The target is aldoketomutase from Alphaproteobacteria.

Target sequence: MADKDAAKGVRPSVYGFGIGVSDLKRSNAFYTELLGMKRVMDFSLSHMDEIVLLYPDGGSSLVLMHWTDGSTRDYANNPVKIVVRLEDPKAVADKIRAAGYRIIREPEPAPEVGGFIVGFAKDPDGYLVELLDAKQS

Starting minibinder sequence: GLTPRQRAILEFFLGVKAQFNVHTAEQLKLAKGDRNSPAYKRVERMERSMKRYRDDVLAALRQ

Structure prediction before any mutation:
Amino acid sequence: MADKDAAKGVRPSVYGFGIGVSDLKRSNAFYTELLGMKRVMDFSLSHMDEIVLLYPDGGSSLVLMHWTDGSTRDYANNPVKIVVRLEDPKAVADKIRAAGYRIIREPEPAPEVGGFIVGFAKDPDGYLVELLDAKQS
Amino acid sequence: GLTPRQRAILEFFLGVKAQFNVHTAEQLKLAKGDRNSPAYKRVERMERSMKRYRDDVLAALRQ
């Protein structure tokens, strides 16, 4: 595969997203142990600590951020939706439930979106996590 | 040549390395040569994390 004319330039993408978390260790465990992301780097900055997570084979990174500067932060239930495509969203939902986190919707076909598998869970701070099936076709 | 998987792994590493270079330069400027400063200690932590990530990448590229 050598189509150099079609992909020569830099293509914009969402390289990563940062979310504020109340407990870095707890949130890291949620996204690595339950959702299968890999922790690839820790950044220690003057005002916050960060953990960089990603799926190695593609996509965007997720950056967990915890402020360390003494400022008051409201980490809970912010209106943010994190969407992941998973090889087995039902198995991931089972892990999330077994770990004591809320499953808002079991990963099941959703008629309102053409029958695609859609599940929803809450992460440790209440962020909505949408669980999609990577094999939807 | 590199496989698509190997290219993706390397691309993410290079992006994170770029962030690491920016952040360590900023922290070293804050440290002002003081090896006991919190900023210098932050650089030491980031350097350990990057070394481990670099080693993981090298191992993954051999598979």

All structures and binding effects described here are inferred by computation, not observed in experiments.

Against the target, p.Met46Leu makes for a far worse predicted binder. In the parent, meaning the best design so far, Met46 of helix 2 rests against the target's Phe43 and Ser44. With leucine, no reliable binding arrangement emerges. Both side chains are hydrophobic, so the site may need methionine's longer, unbranched shape.

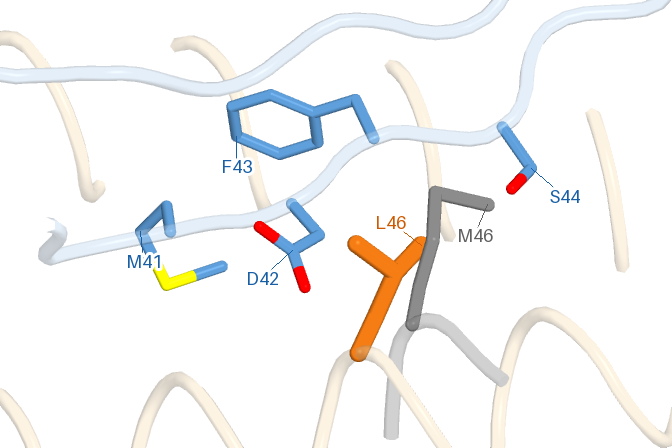
The change p.Met46Leu beside target Phe43 and Ser44, with the old side chain in gray, the new one in orange and target residues in blue. The close-ups each come from a single predicted structure, whose polar contacts are dashed; the text follows the consensus of the predictions, so the two can differ.

As for p.Met46Gln, this mutant is predicted to bind more loosely than the parent. Glutamine, also unbranched, keeps the contacts with target Phe43 and Ser44 and adds a hydrogen bond to the Ser44 backbone. That bond apparently does not repay the cost of placing a polar amide against an aromatic ring.

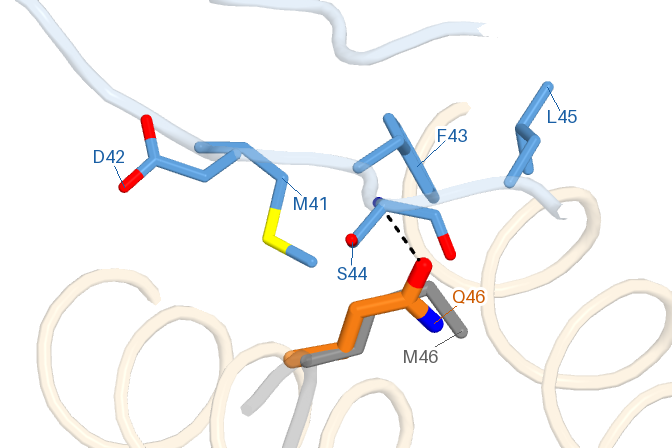
The change p.Met46Gln, with target Met41 through Leu45.

The call for p.Arg42Ile is that predicted binding goes down. Arg42, on binder helix 2, lies along target Ser44, Leu45 and Ser46, where a strand gives way to a loop. Isoleucine reaches only Ser44. Helix 1 picks up some contacts, but these seem not to offset the lost reach.

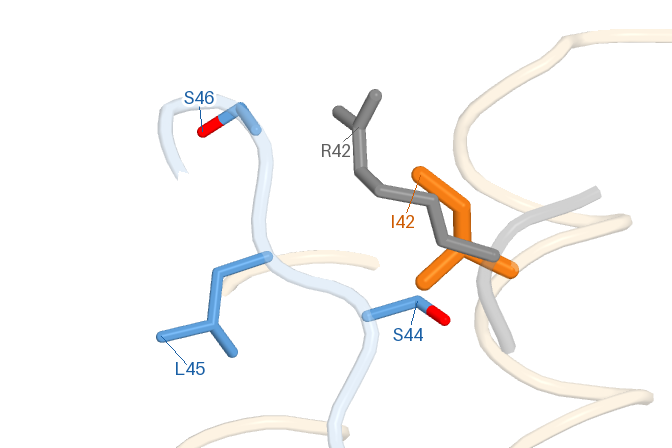
The change p.Arg42Ile, with target Ser44, Leu45 and Ser46.

The change p.Arg42Phe makes for a much poorer binder in the prediction. Where arginine follows the target from Ser44 to Ser46, the phenylalanine mutant cannot be placed with confidence. A rigid, uncharged ring is probably a poor substitute for a flexible chain along this partly polar stretch.

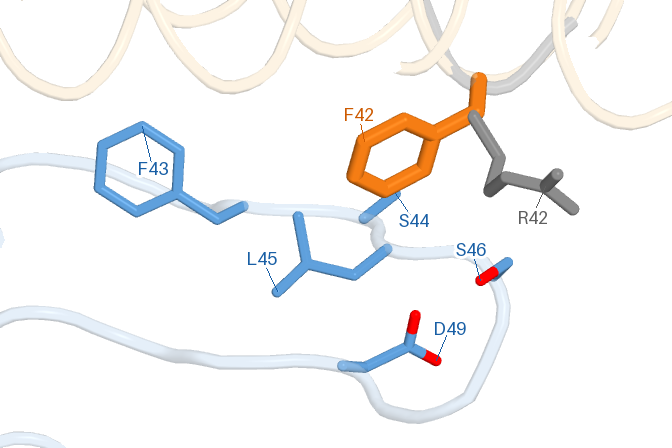
The p.Arg42Phe mutant laid onto the parent's pose, near target Phe43 through Ser46 and Asp49.

With p.Ser49Lys, the binder is expected to hold the target more loosely. The parent's Ser49, on helix 2, touches target Met41 and hydrogen bonds to the backbone of Asp42. Lysine trades that bond for a salt bridge to Asp42, but brings its positive charge near target Arg39. Binder Phe20 and Met46 also lose contact with target Met41 and Ser44, respectively. Repulsion and looser packing plausibly outweigh the new ion pair.

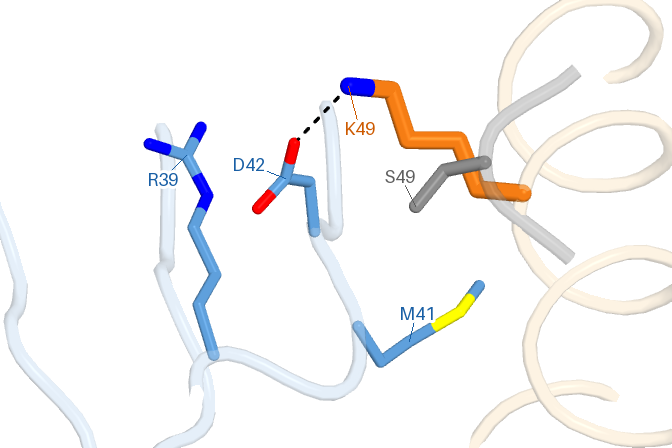
The change p.Ser49Lys, with target Arg39, Met41 and Asp42.

For p.Arg42Tyr, computed binding is sharply down. Arginine's contacts with target Ser44 through Ser46 give way to a complex too uncertain to interpret. Tyrosine fares like phenylalanine, suggesting that a hydroxyl is not enough to make a ring suit this position.

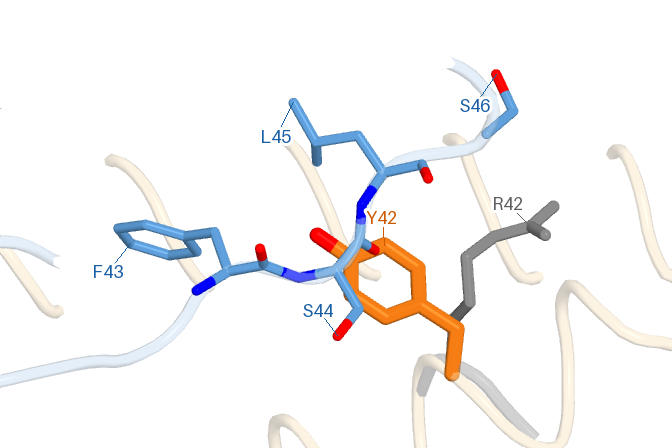
The p.Arg42Tyr mutant laid onto the parent's pose, near target Phe43 through Ser46.

Against this target, p.Glu11Met yields a far weaker predicted binder. Glu11, on binder helix 1, only grazes target Tyr15, yet the methionine mutant has no dependable placement. The change removes a negative charge, but the contacts do not explain so large an effect.

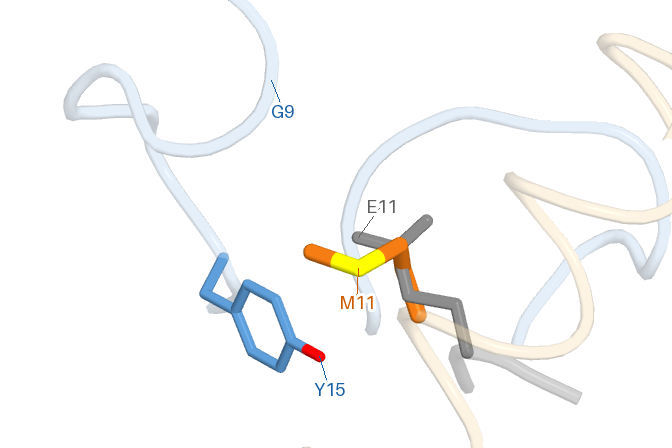
The change p.Glu11Met, with target Gly9 and Tyr15.

As for p.Gln19Arg, the mutant is predicted to bind much more tightly, and it becomes the parent. Gln19, on binder helix 1, leans against target Phe43. Arginine preserves that contact and adds a salt bridge to target Glu50, so its hydrocarbon stem and charged tip both appear useful. Elsewhere, binder Val16 now meets target Phe43, and binder Gln27 hydrogen bonds to target Ser46. The likely lesson is that a charge helps when it finds a partner without sacrificing existing packing.

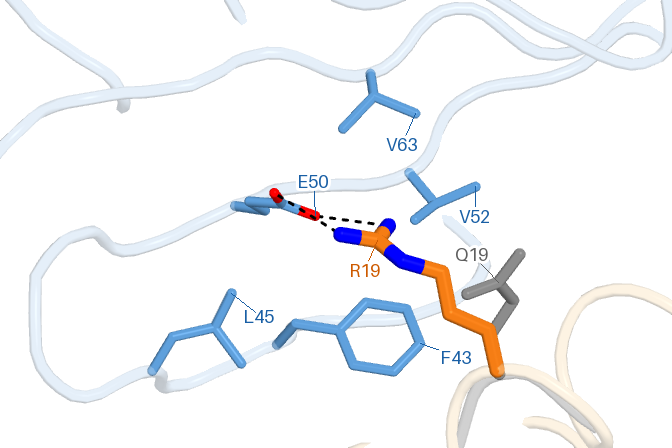
The change p.Gln19Arg, with target Phe43, Leu45, Glu50, Val52 and Val63.

The call for p.Phe12Asn is a steep fall in predicted binding. In the new parent, Phe12 of helix 1 nestles against target Tyr15 and Leu54, and its backbone hydrogen bonds to Tyr15. With asparagine, no trustworthy complex emerges. A small polar side chain presumably cannot cover this hydrophobic patch.

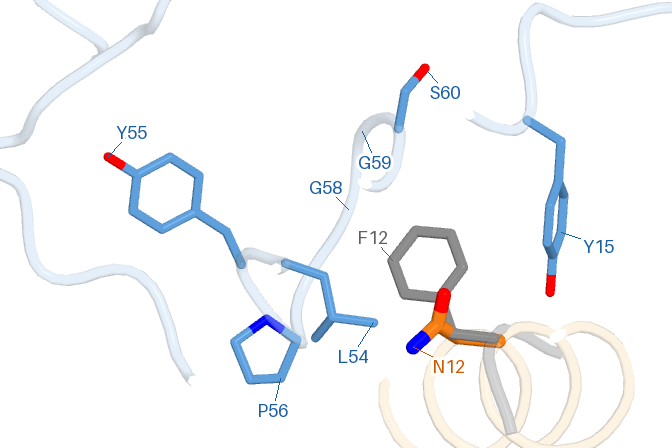
The p.Phe12Asn mutant laid onto the parent's pose, near target Tyr15, Leu54 and Gly58 through Ser60.

The change p.Ser49Tyr makes for a far worse modelled binder. Serine sits close to target Met41 and Asp42, bonding to the Asp42 backbone. Tyrosine instead contacts target Arg39 and Val40 and hydrogen bonds to Arg39. The whole binder shifts, gaining some contacts but losing the backbone hydrogen bonds from its Phe12 and Gly15 to target Tyr15. The ring seems too bulky for the original fit.

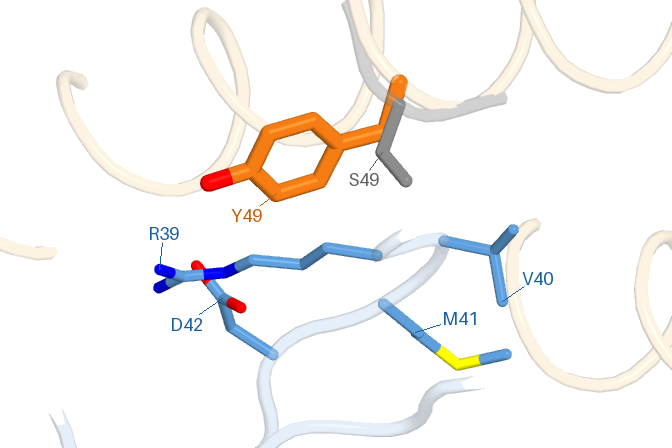
The change p.Ser49Tyr, with the parent laid onto the mutant's pose beside target Arg39 through Asp42.

With p.Gln27His, the binder is predicted to bind about as well as the parent. Gln27, on helix 1, hydrogen bonds to target Ser46. Histidine bonds to that residue's backbone and touches target Leu45, while binder Gly15 loses its bond to target Tyr15. The exchange looks roughly even, and glutamine stays.

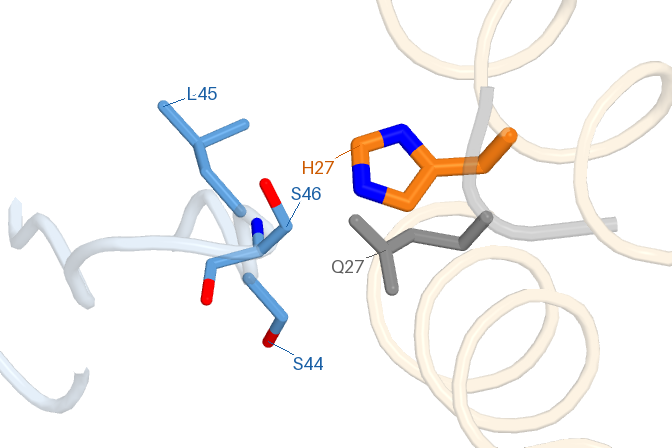
The change p.Gln27His, with target Ser44, Leu45 and Ser46.

For p.Val16Ile, computed binding is up, and this mutant, which also carries Arg19, becomes the parent. Val16, on binder helix 1, sits against target Met41 and Phe43. Isoleucine keeps those partners and gains a hydrogen bond from its backbone to target Tyr15, although binder Arg5 loses its close packing with target Asp57. The extra carbon may fill the hydrophobic space better while preserving valine's branching.

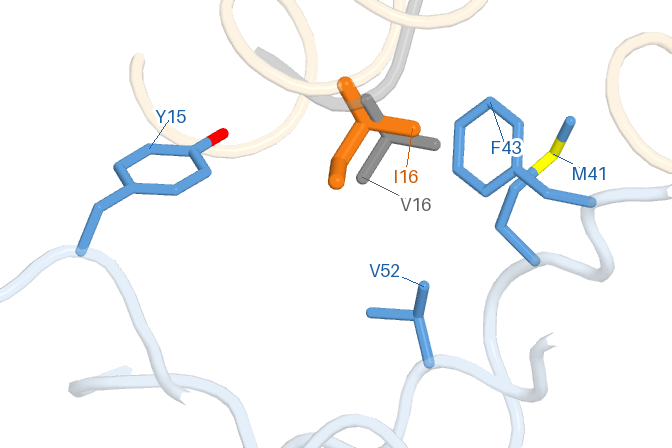
The change p.Val16Ile, with target Tyr15, Met41, Phe43 and Val52.

Made in this parent, p.Phe12Asn gives a far worse predicted binder. Here the binder's Phe12 contacts target Tyr15, Val52, Leu54 and Ser61, and asparagine again leaves the docking uncertain. The same result in two backgrounds supports reading this ring as a hydrophobic anchor.

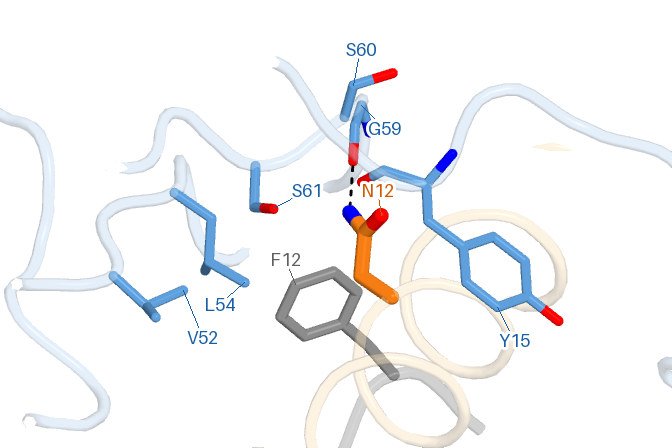
The change p.Phe12Asn, with target Tyr15, Val52, Leu54 and Ser61.

As for p.Lys32Gly, the mutant is expected to bind much like the parent and is not carried forward. Position 32 lies in a binder loop, where neither lysine nor glycine makes lasting contact with the target. That probably explains why removing the side chain matters so little.

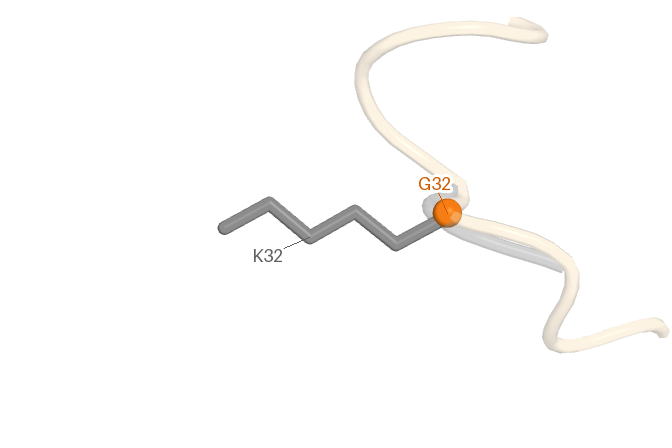
The change p.Lys32Gly, with no target residue near enough to be drawn.

The call for p.Arg42Thr is that predicted binding drops a long way. Like isoleucine, threonine touches target Ser44 but misses Leu45 and Ser46. The hydrogen bonds from binder Gln27 to target Ser46 and from binder Arg45 to target Ser44 also disappear. Polarity without length appears insufficient here.

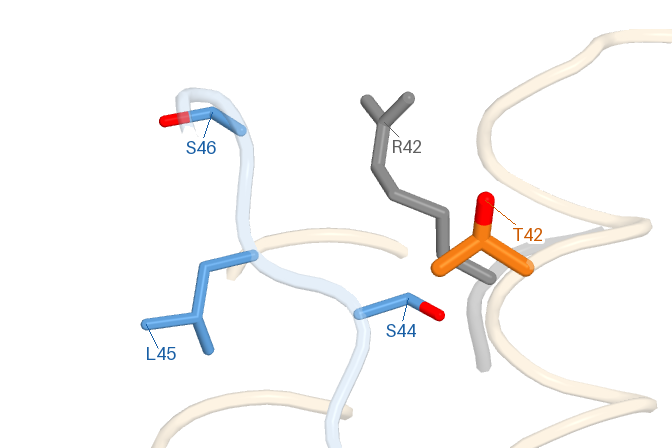
The change p.Arg42Thr, with target Ser44, Leu45 and Ser46.

Against the target, p.Leu30Ala makes for an essentially unchanged binder in the prediction, and the parent is kept. Leu30, on helix 1, merely brushes target Ser46, and alanine has no persistent contact. Binder Gln27 loses its hydrogen bond to Ser46, which suggests that this bond contributes little.

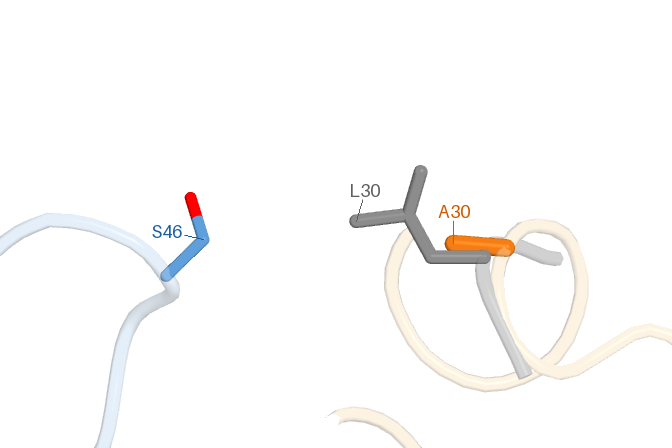
The change p.Leu30Ala, with target Ser46.

The best design overall is p.Val16Ile/p.Gln19Arg. Its interface is modelled with confidence, and it is predicted to bind far better than the starting design.

Final sequence: GLTPRQRAILEFFLGIKARFNVHTAEQLKLAKGDRNSPAYKRVERMERSMKRYRDDVLAALRQ

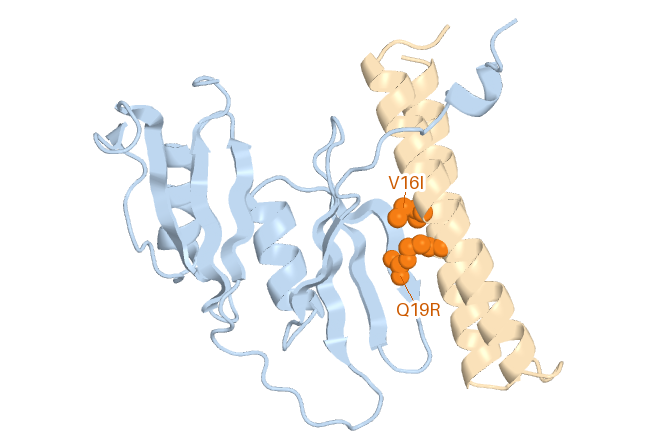
The whole final complex, with the target in pale blue, the binder in pale orange and the side chains that differ from the start as orange spheres.

The predictions favor a binder that covers the hydrophobic side chains of the target's strands and pairs with the polar groups around them. On binder helix 1, this means a large hydrophobic ring at position 12 against target Tyr15, Val52 and Leu54, isoleucine over valine at 16 against target Met41 and Phe43, and arginine at 19 to reach target Glu50. On helix 2, they favor long, flexible arginine at 42 along target Ser44 through Ser46, methionine at 46 against target Phe43, and a small hydrogen-bonding serine at 49 beside the backbone of target Asp42.

The binder's Arg5, His23, Arg45, Met50 and Tyr53 also contact the target, although no mutant tests them directly. Binder positions 27, 30 and 32 each tolerate the one change tried, whereas Glu11 is preferred over methionine for reasons the contacts do not reveal. In the binder, the predictions argue against a small polar residue at 12, short or aromatic side chains at 42, branched or polar replacements at 46, and bulk or positive charge at 49, even when the replacement offers a new hydrogen bond or salt bridge.